# Recognition of HesB by an antibody Fv

The target was the Fe-S cluster assembly protein HesB: MMQQLKSKIFLRDEAKAWLNRHNGGSEVIRVVPSYAPVGHQCYELYTAYDQTGENLGRVLFDSDGYWIYDGDDLNVIEQEQVAKFIINYVEVL

Starting Fv, numbered sequentially along each chain: VH: QVQLVQSGAEVKKPGSSVKVSCKASGYTDTSKAVNWVRQAPGQGLEWMGWIYPALGATYYNPKFKGRVTITADKSTSTAYMELSSLRSEDTAVYYCARASHTGTLGYWGQGTTVTVSS VL: DIVMTQSPDSLAVSLGERATINCRSSQSYVYSNVKITVEWYQQKPGQPPKLLIYKTSRRASGVPDRFSGSGSGTDFTLTISSLQAEDVAVYYCFHNLANQYTFGGGTKVEIK

A model of the two together, with the target as the first chain:
């Protein structure tokens, strides 16, 4: 069971996540799978207001599910929300 | 605020390898990538690859076809770039650069001149 | 692969006049409908490059107001509204999205 989780690709396609912001508001963001080194996963983050969206940084995961946030626009609580959304993502079947 | 100090100039023969170091001082955010960029004499800038020291994740410009290896030692705040099977066209100044903002090259090392000649 | 093409290769501009440097990407987006943005770097002889503009139009810390970036789609512009002597340099556009990092060929700016 643990090995099955370690090999899971969290998102195969773009998804939208709810993000509670530090200023009290909520925001929908786009979570976009991108190319990553072998054994890693990378997700680019964008605002959902317009078609181009502003980049909010990226989250990288290793094969064990440890992650980092490379960005300037999310605080730690917001980063954790995004990481949890990605890890717990369930495809609708 | 962040200073990047690179190792000294090197003269190499074709077919050999070179390993350039880049030591960061000051505050270092290991969740940001360290990049390597080179510039041949009189030529433009060429991106070689990056590493995220926190995860050891690396990505390389395919142009180098596996001749580049980038590593990092978090305990010493030092990144390394090794270029193998050197050719005369690898003669260049090699820079390390660290992001100041996501995906940017805001902090640069002083450059390391590598000369490849017979 | 995204190719960044700069024009012109060199540019001579009188002091106080406007300098305009163009950069064109081979694609308007990377994947998943993510639009390309660019950065601009200035490099003076014997020095490492210096970040001027990121996210197409945002000035980096300490960059004078005379530098501005604009563009969308495949076409991007760096403008120096009133060229100063210290602005003589080579300018590079740069793309850093989708783990594909690419410099343009550079544009040398000189005083006419």
């Amino acid at each position: 069971m643990m090995q099955q989780l370690k090999s899971k690709i969290f998102l195969r396609d773009e998804a939208k996540a709810w993000l509670n912001r530090h200023n009290g508001g909520s925001e929908v963001i786009r979570v976009v799978p991108s190319y990553a080194p072998v054994g890693h996963q990378c997700y680019e983050l964008y605002t959902a207001y317009d078609q181009t969206g502003e980049n909010l940084g990226r989250v990288l995961f290793d094969s064990d599910g440890y992650w980092i946030y490379d960005g300037d626009d999310l605080n730690v609580i917001e980063q954790e929300q995004v990481a949890k959304f990605i890890i717990n993502y369930v495809e609708v079947l | 605020q962040v200073q990047l100090v690179q190792s000294g100039a090197e003269v190499k023969k074709p077919g050999s390898s070179v390993k350039v170091s880049c030591k960061a001082s000051g505050y270092t955010d290991t969740s940001k990538a360290v990049n390597w960029v080179r510039q041949a004499p009189g030529q433009g800038l060429e991106w070689m690859g990056w590493i995220y020291p926190a995860l050891g994740a690396t990505y390389y410009n395919p142009k180098f076809k596996g001749r580049v290896t980038i590593t990092a030692d978090k305990s010493t705040s030092t990144a390394y770039m090794e270029l193998s099977s050197l050719r005369s066209e690898d003669t260049a100044v090699y820079y390390c650069a660290r992001a100041s903002h996501t995906g940017t090259l805001g902090y640069w090392g002083q450059g390391t001149t590598v000369t490849v000649s017979s | 692969d995204i190719v960044m093409t700069q024009s012109p290769d060199s540019l001579a501009v009188s002091l106080g006049e406007r300098a305009t440097i163009n950069c064109r990407s081979s694609q308007s987006y990377v994947y998943s409908n993510v639009k390309i943005t660019v950065e601009w770097y200035q490099q003076k002889p014997g020095q490492p490059p210096k970040l001027l503009i990121y996210k197409t139009s945002r000035r980096a810390s300490g960059v004078p107001d005379r530098f501005s970036g604009s563009g969308s789609g495949t076409d991007f512009t760096l403008t120096i509204s009133s060229l100063q002597a210290e602005d003589v340099a080579v300018y590079y556009c740069f793309h850093n999205l989708a783990n594909q990092y690419t410099f343009g060929g550079g544009t040398k700016v000189e005083i006419k």

All structures and outcomes described here were predicted by computation, and none was measured.

## The heavy-chain loops and the CDR3 pair

Step 1, heavy Leu55Ile + heavy Gly103Leu, scored above the starting design and became the current lead. Heavy Leu55 had rested against target Leu60, Asp62 and Ile68. Isoleucine gave up Asp62 but packed against target His40 and hydrogen-bonded to it through its backbone. Heavy Leu103 reached target Arg58, where glycine had made no lasting contact. Better filling of the interface may explain the gain, though neither substitution was tested alone.

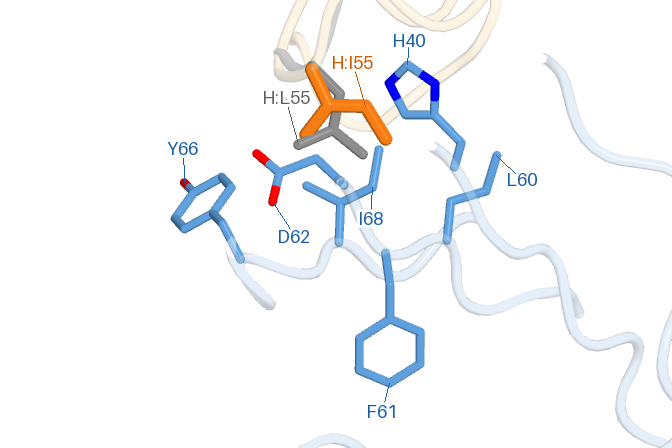
Heavy Leu55Ile beside target His40, Leu60 and Ile68, with the old side chain gray, the new one orange and target residues blue. These views use one predicted model apiece and draw its polar contacts as dashes; the discussion ignores those that don't recur across predictions.

Step 2, heavy Ala99Ser + heavy His101Gly + light Asn99Asp, was favored by the calculation and carried forward. Light residue 99 traded a hydrogen bond to the target Tyr35 backbone for one to target Ser34, while placing a negative charge near target Glu44. The two heavy positions had little or no target contact before or after, and heavy Thr102 lost hydrogen bonds. The contacts did not explain the improvement.

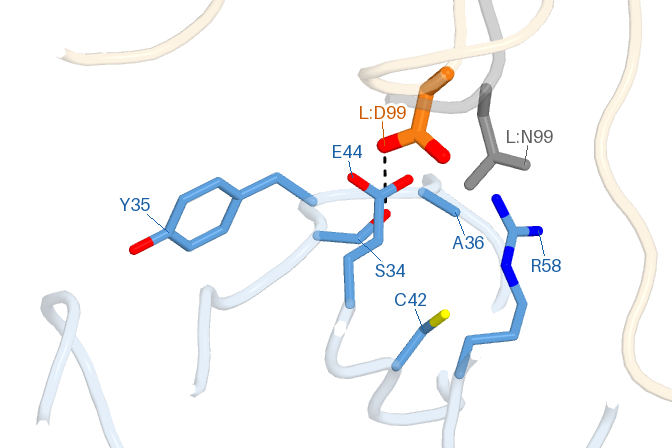
Light Asn99Asp near target Ser34, Tyr35 and Glu44.

## The aromatic residues and their neighbors

In step 3, heavy Ile55Leu + heavy Gly101His + heavy Leu103Gly + light Tyr31Pro scored far below the current lead. Light Tyr31 had packed against target Val32, Glu44 and Tyr46 and hydrogen-bonded to Glu44; proline kept none of this. Heavy Gly103 gave up the packing on target Arg58 and Asp70, and heavy Leu55 that on His40. These losses apparently outweighed a new hydrogen bond from heavy His101 to target Asp72.

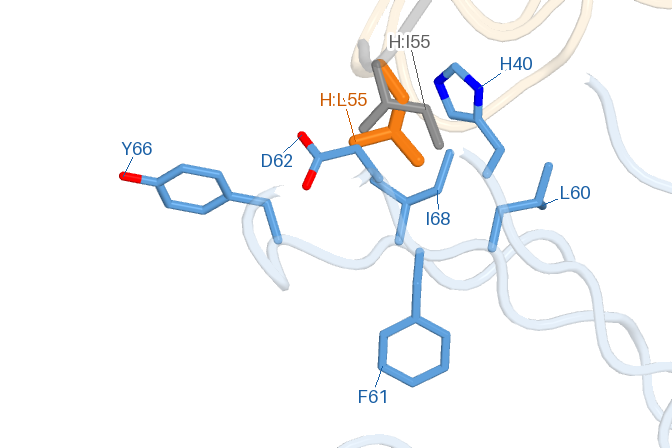
Heavy Ile55Leu among target His40, Leu60, Phe61 and Ile68.

Heavy Tyr52Phe + heavy Ala57Ser + light Tyr31Val, step 4, was strongly disfavored by the calculation. Phenylalanine preserved the packing of heavy Tyr52 on target Arg58, Leu60, Ile68 and Asp70, but without a hydroxyl it could not hydrogen-bond to Arg58 and Asp70. Heavy Ser57 only grazed target His40, where alanine had packed, and light Val31 made no stable contact. Either tyrosine could have accounted for much of the loss.

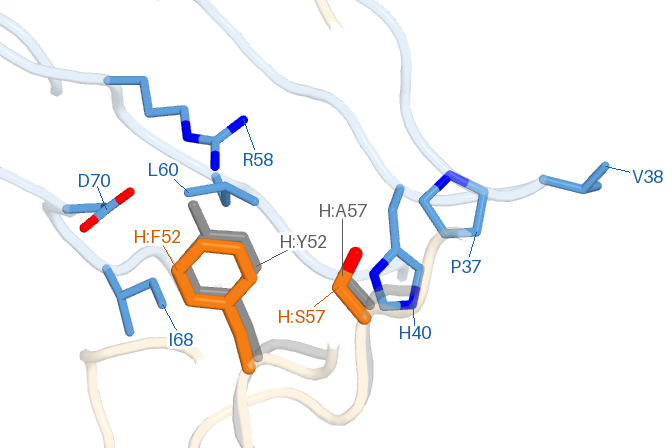
Heavy Tyr52Phe + heavy Ala57Ser with target His40, Arg58, Ile68 and Asp70.

Step 5, heavy Lys32Pro + heavy Thr58Asn + light Ser32Met, was expected to reduce affinity. Heavy Lys32 had formed a salt bridge with target Asp70 and a hydrogen bond to the Gly71 backbone. Proline could supply neither, and neighboring heavy Ser31 lost its contacts too. Light Met32 gained packing on target Glu14 and a backbone hydrogen bond to Arg30, seemingly too little to compensate. Heavy residue 58 stayed peripheral.

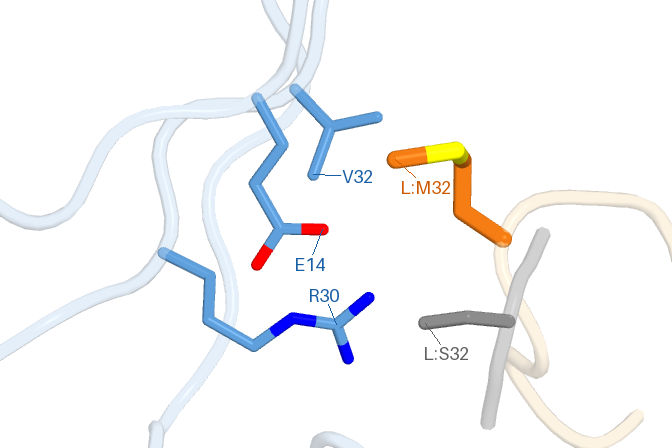
Light Ser32Met near target Glu14, Arg30 and Val32.

The calculation strongly disfavored step 6, heavy Ser31Asp + heavy Tyr52Gly + heavy Ser100Thr + light Asp99Leu. No reliable pose emerged, so only the old contacts offered clues. Glycine removed the ring and hydroxyl of heavy Tyr52, and leucine could not repeat the hydrogen bond of light Asp99 to target Ser34. Heavy Asp31 also added negative charge to a loop facing acidic target residues.

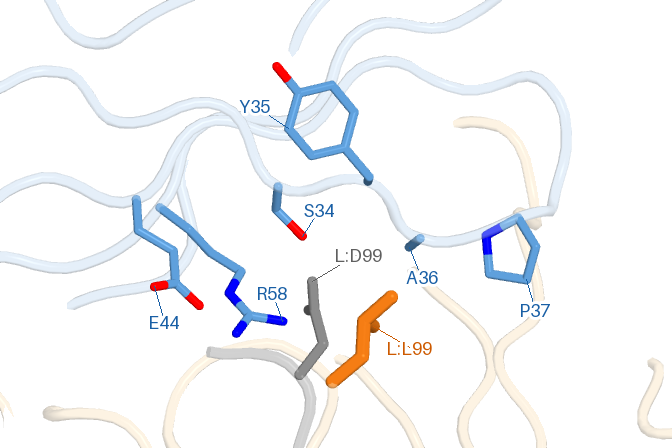
Light Asp99Leu, laid onto the earlier design's pose, near target Ser34, Tyr35 and Glu44.

Step 7, heavy Ile55Leu + heavy Gly101Phe, scored far below the current lead. Heavy Leu55 still packed on target His40, Leu60 and Ile68 but lost the backbone hydrogen bond to His40. Heavy Phe101 lay against target Asp72, which glycine had scarcely reached. An aromatic ring might hinder hydration of that carboxylate, but the contacts did not clearly account for so large a drop.

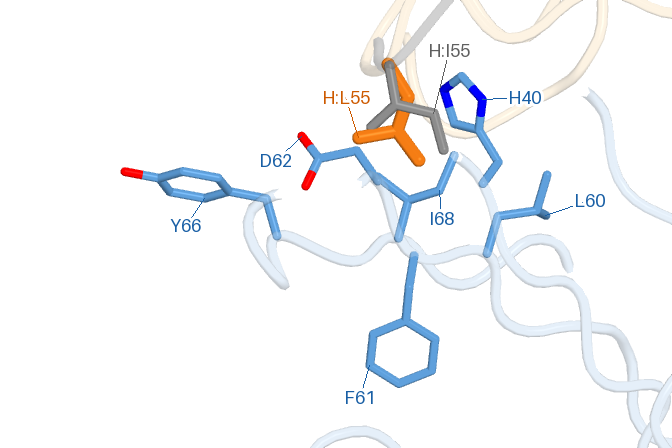
Heavy Ile55Leu beside target His40, Leu60, Asp62 and Ile68.

Heavy Tyr52Gly + light Tyr31Arg + light Asn33Phe, step 8, was computed to be highly unfavorable. The binder could not be placed with confidence. Both interface tyrosines had been replaced, along with the asparagine that hydrogen-bonded to target Arg30, so both chains probably lost their footing.

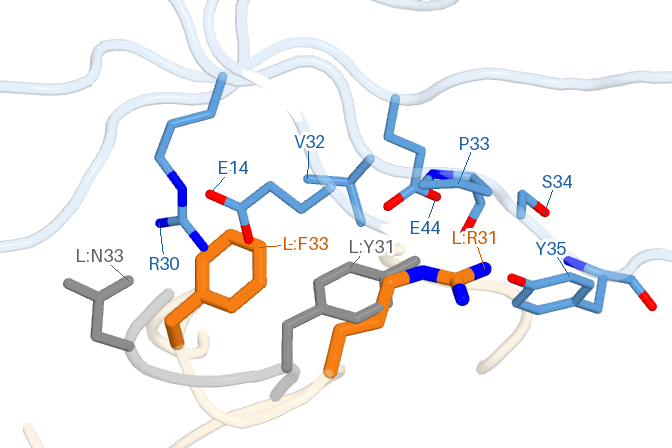
Light Asn33Phe + light Tyr31Arg, laid onto the earlier design's pose, near target Arg30, Val32 and Glu44.

Step 9, heavy Lys32Leu + heavy Tyr52Ile + heavy Ala54Gly + heavy Ile55Leu, was expected to reduce affinity sharply. Again the pose was uncertain. Aliphatic side chains could not reproduce the bonds that heavy Lys32 and Tyr52 had made to target Asp70, and glycine removed the methyl group that had touched target Ile68.

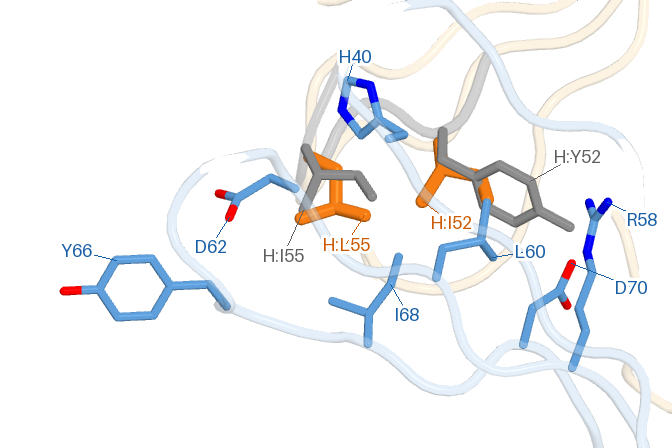
Heavy Ile55Leu + heavy Tyr52Ile with target His40, Arg58, Ile68 and Asp70.

## The light-chain CDR3 and the surface around target Arg58

Step 10, heavy Gly101Asn + light Ser32Gly + light Leu97Gly + light Ala98Leu, was expected to enhance affinity and became the current lead. Light Leu98 kept alanine's backbone hydrogen bond to target Glu44 and added packing on Val32, Ser34 and Glu44, while light Gly97 gave up packing on target Asn55. Light Gly32 gained a backbone hydrogen bond to target Arg30. Heavy Asn101 stayed marginal, but adjacent Thr102 regained hydrogen bonds to target Asp72 and Asp73. Fuller coverage around target Val32 plausibly helped, although the credit could not be divided.

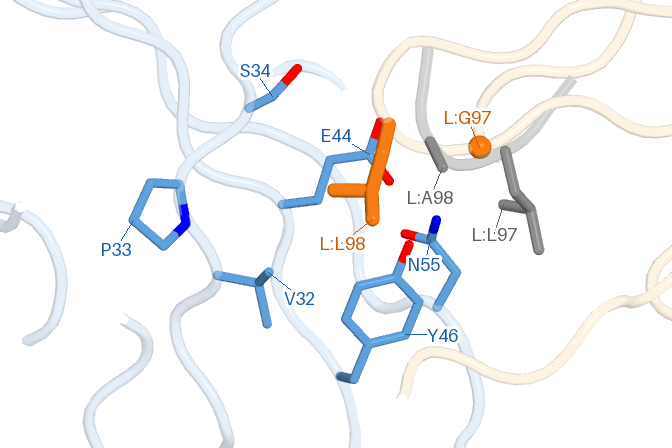
Light Ala98Leu + light Leu97Gly near target Val32, Ser34, Glu44 and Asn55.

In step 11, heavy Ser100Tyr + heavy Leu103Ser + light Tyr101Lys scored far below the current lead. Heavy Ser103 replaced leucine's packing on target Gly57, Arg58 and Asp70 with hydrogen bonds to the latter two. Light Tyr101 and heavy Tyr52 had both hydrogen-bonded to Arg58, and those bonds vanished. Neither light Lys101 nor heavy Tyr100 found a steady partner. The result suggested that Arg58 was better served by nonpolar cover and tyrosine hydroxyls.

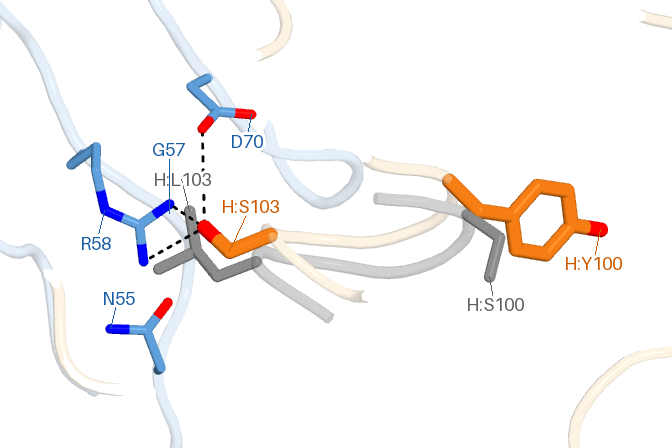
Heavy Leu103Ser + heavy Ser100Tyr near target Gly57, Arg58 and Asp70.

Step 12, heavy Ile55Leu + light Leu98Phe, was computed to be unfavorable. Light Phe98 retained leucine's contacts and also reached target Tyr46, while heavy Leu55 kept its packing but lost the backbone hydrogen bond to target His40. That loss may have mattered, or the ring may have fitted less well despite its reach.

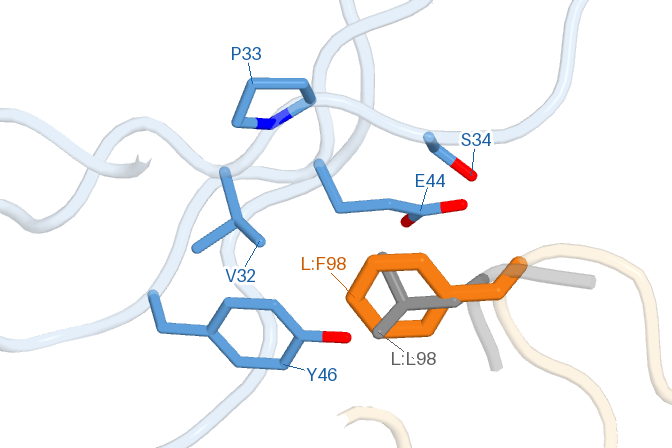
Light Leu98Phe beside target Val32, Ser34, Glu44 and Tyr46.

## The flanks of the interface

Step 13, heavy Ile55Ala + light Tyr31Leu + light Lys35Leu, was strongly disfavored by the calculation. It yielded no trustworthy pose. Alanine was presumably too small to cover target His40, Leu60, Asp62 and Ile68. In the current lead, light Tyr31 packed on target Tyr35 and hydrogen-bonded to its backbone, and light Lys35 bonded to the target Gln51 backbone. Leucine side chains could make neither bond.

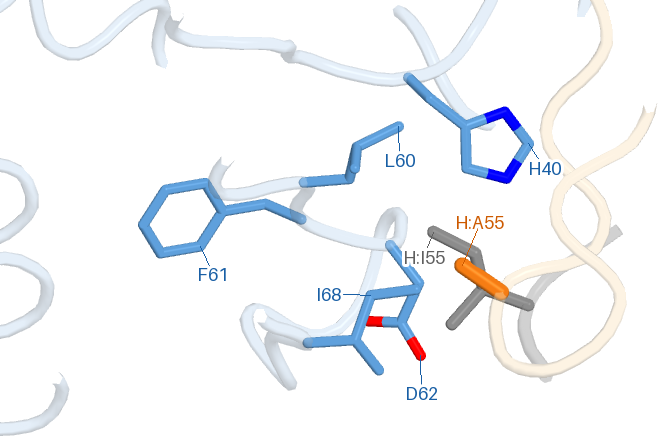
Heavy Ile55Ala, laid onto the earlier design's pose, among target His40, Leu60 and Ile68.

A large reduction in affinity was expected from step 14, heavy Tyr59Lys + light Lys55Arg + light Tyr101Ser. Light Arg55 kept lysine's salt bridge to target Asp73 and hydrogen bond to the Asn55 backbone, but lost the salt bridge and packing with Glu54. Conserving charge had thus not conserved geometry. Heavy Lys59 lost the tyrosine's packing on target Ala36, and light Ser101 no longer reached target Arg58.

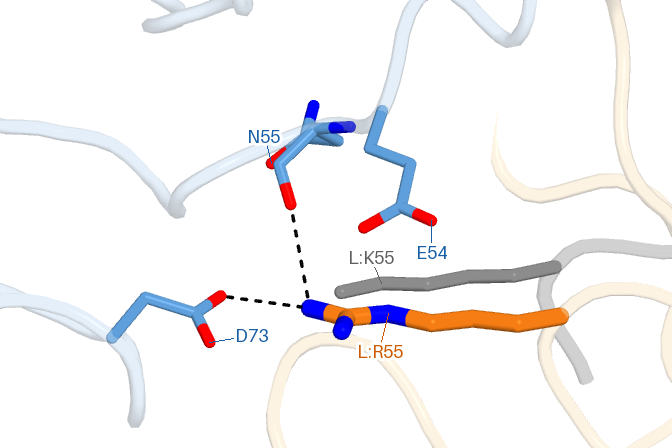
Light Lys55Arg with target Glu54, Asn55 and Asp73.

Heavy Thr58Gly + heavy Ser100Asp, step 15, scored below the current lead. Both positions only brushed the target before and after, so the effect was probably indirect. Heavy Lys32 lost its salt bridge to target Asp72, perhaps because the new aspartate added negative charge nearby, and heavy Trp50 lost its packing on target Pro37.

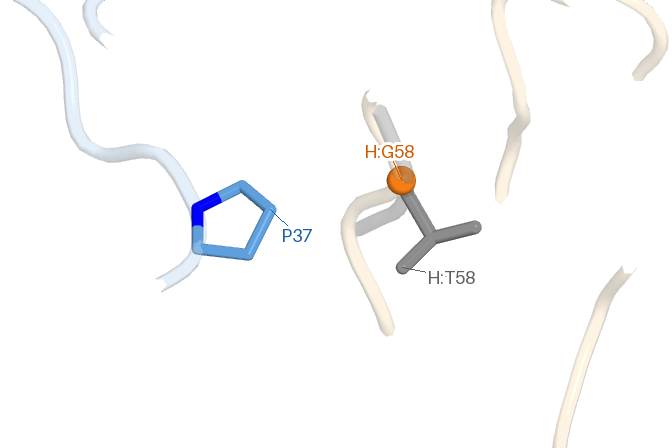
Heavy Thr58Gly near target Pro37.

Step 16, light Tyr31Trp + light Asn33Gly, was computed to be unfavorable. Light Gly33 preserved the backbone hydrogen bond to target Arg30, which required no side chain. Light Trp31 lost the tyrosine's packing and hydrogen bond at target Tyr35 and merely grazed Pro33, suggesting that aromatic character alone was insufficient.

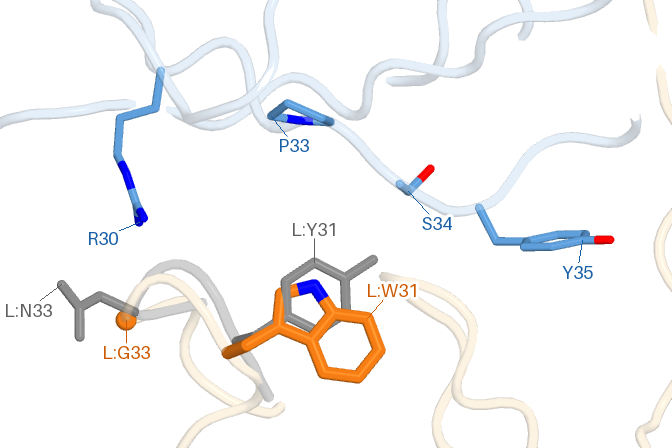
Light Tyr31Trp + light Asn33Gly near target Arg30, Pro33 and Tyr35.

## The interface as a whole

The best design was that of step 10, which also carried the substitutions of steps 1 and 2. It scored far above the start, and its interface was predicted with confidence.

Final sequence: VH: QVQLVQSGAEVKKPGSSVKVSCKASGYTDTSKAVNWVRQAPGQGLEWMGWIYPAIGATYYNPKFKGRVTITADKSTSTAYMELSSLRSEDTAVYYCARSSNTLTLGYWGQGTTVTVSS VL: DIVMTQSPDSLAVSLGERATINCRSSQSYVYGNVKITVEWYQQKPGQPPKLLIYKTSRRASGVPDRFSGSGSGTDFTLTISSLQAEDVAVYYCFHNGLDQYTFGGGTKVEIK

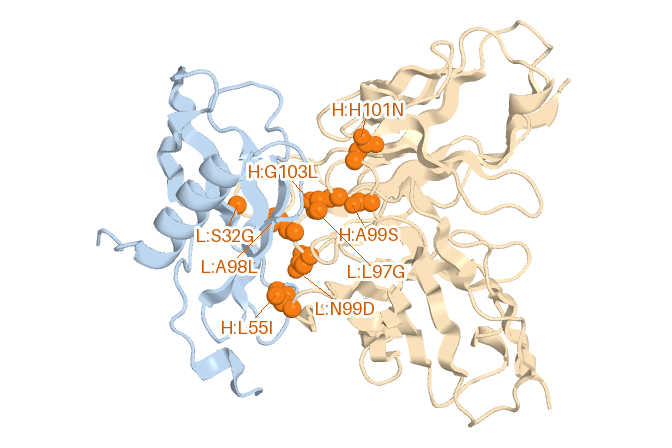
The final complex, with the target pale blue, the binder pale orange and side chains that differ from the start as orange spheres.

Because substitutions always came in groups, preferences at single positions remained inferences. The predictions favored aliphatic packing from heavy Ile55 on target His40, Leu60 and Ile68, from heavy Leu103 on target Arg58, and from light Leu98 on target Val32, Ser34 and Glu44. They favored tyrosine at heavy 52, where it bridged target Arg58 and Asp70, at light 101, beside target Arg58, and at light 31, beside target Tyr35 in the final pose. The target's acidic residues suited lysines, with heavy Lys32 at Asp70 and Asp72 and light Lys55 at Glu54 and Asp73. Target Arg30 was met by the backbone of light residues 32 and 33.

The calculations argued against replacing those tyrosines or lysines, even conservatively, and against shrinking heavy Leu103 or exchanging heavy Ile55 for leucine or alanine. They also disfavored designs with aromatic side chains at heavy 100 or 101, or with added negative charge facing target Asp70 and Asp72.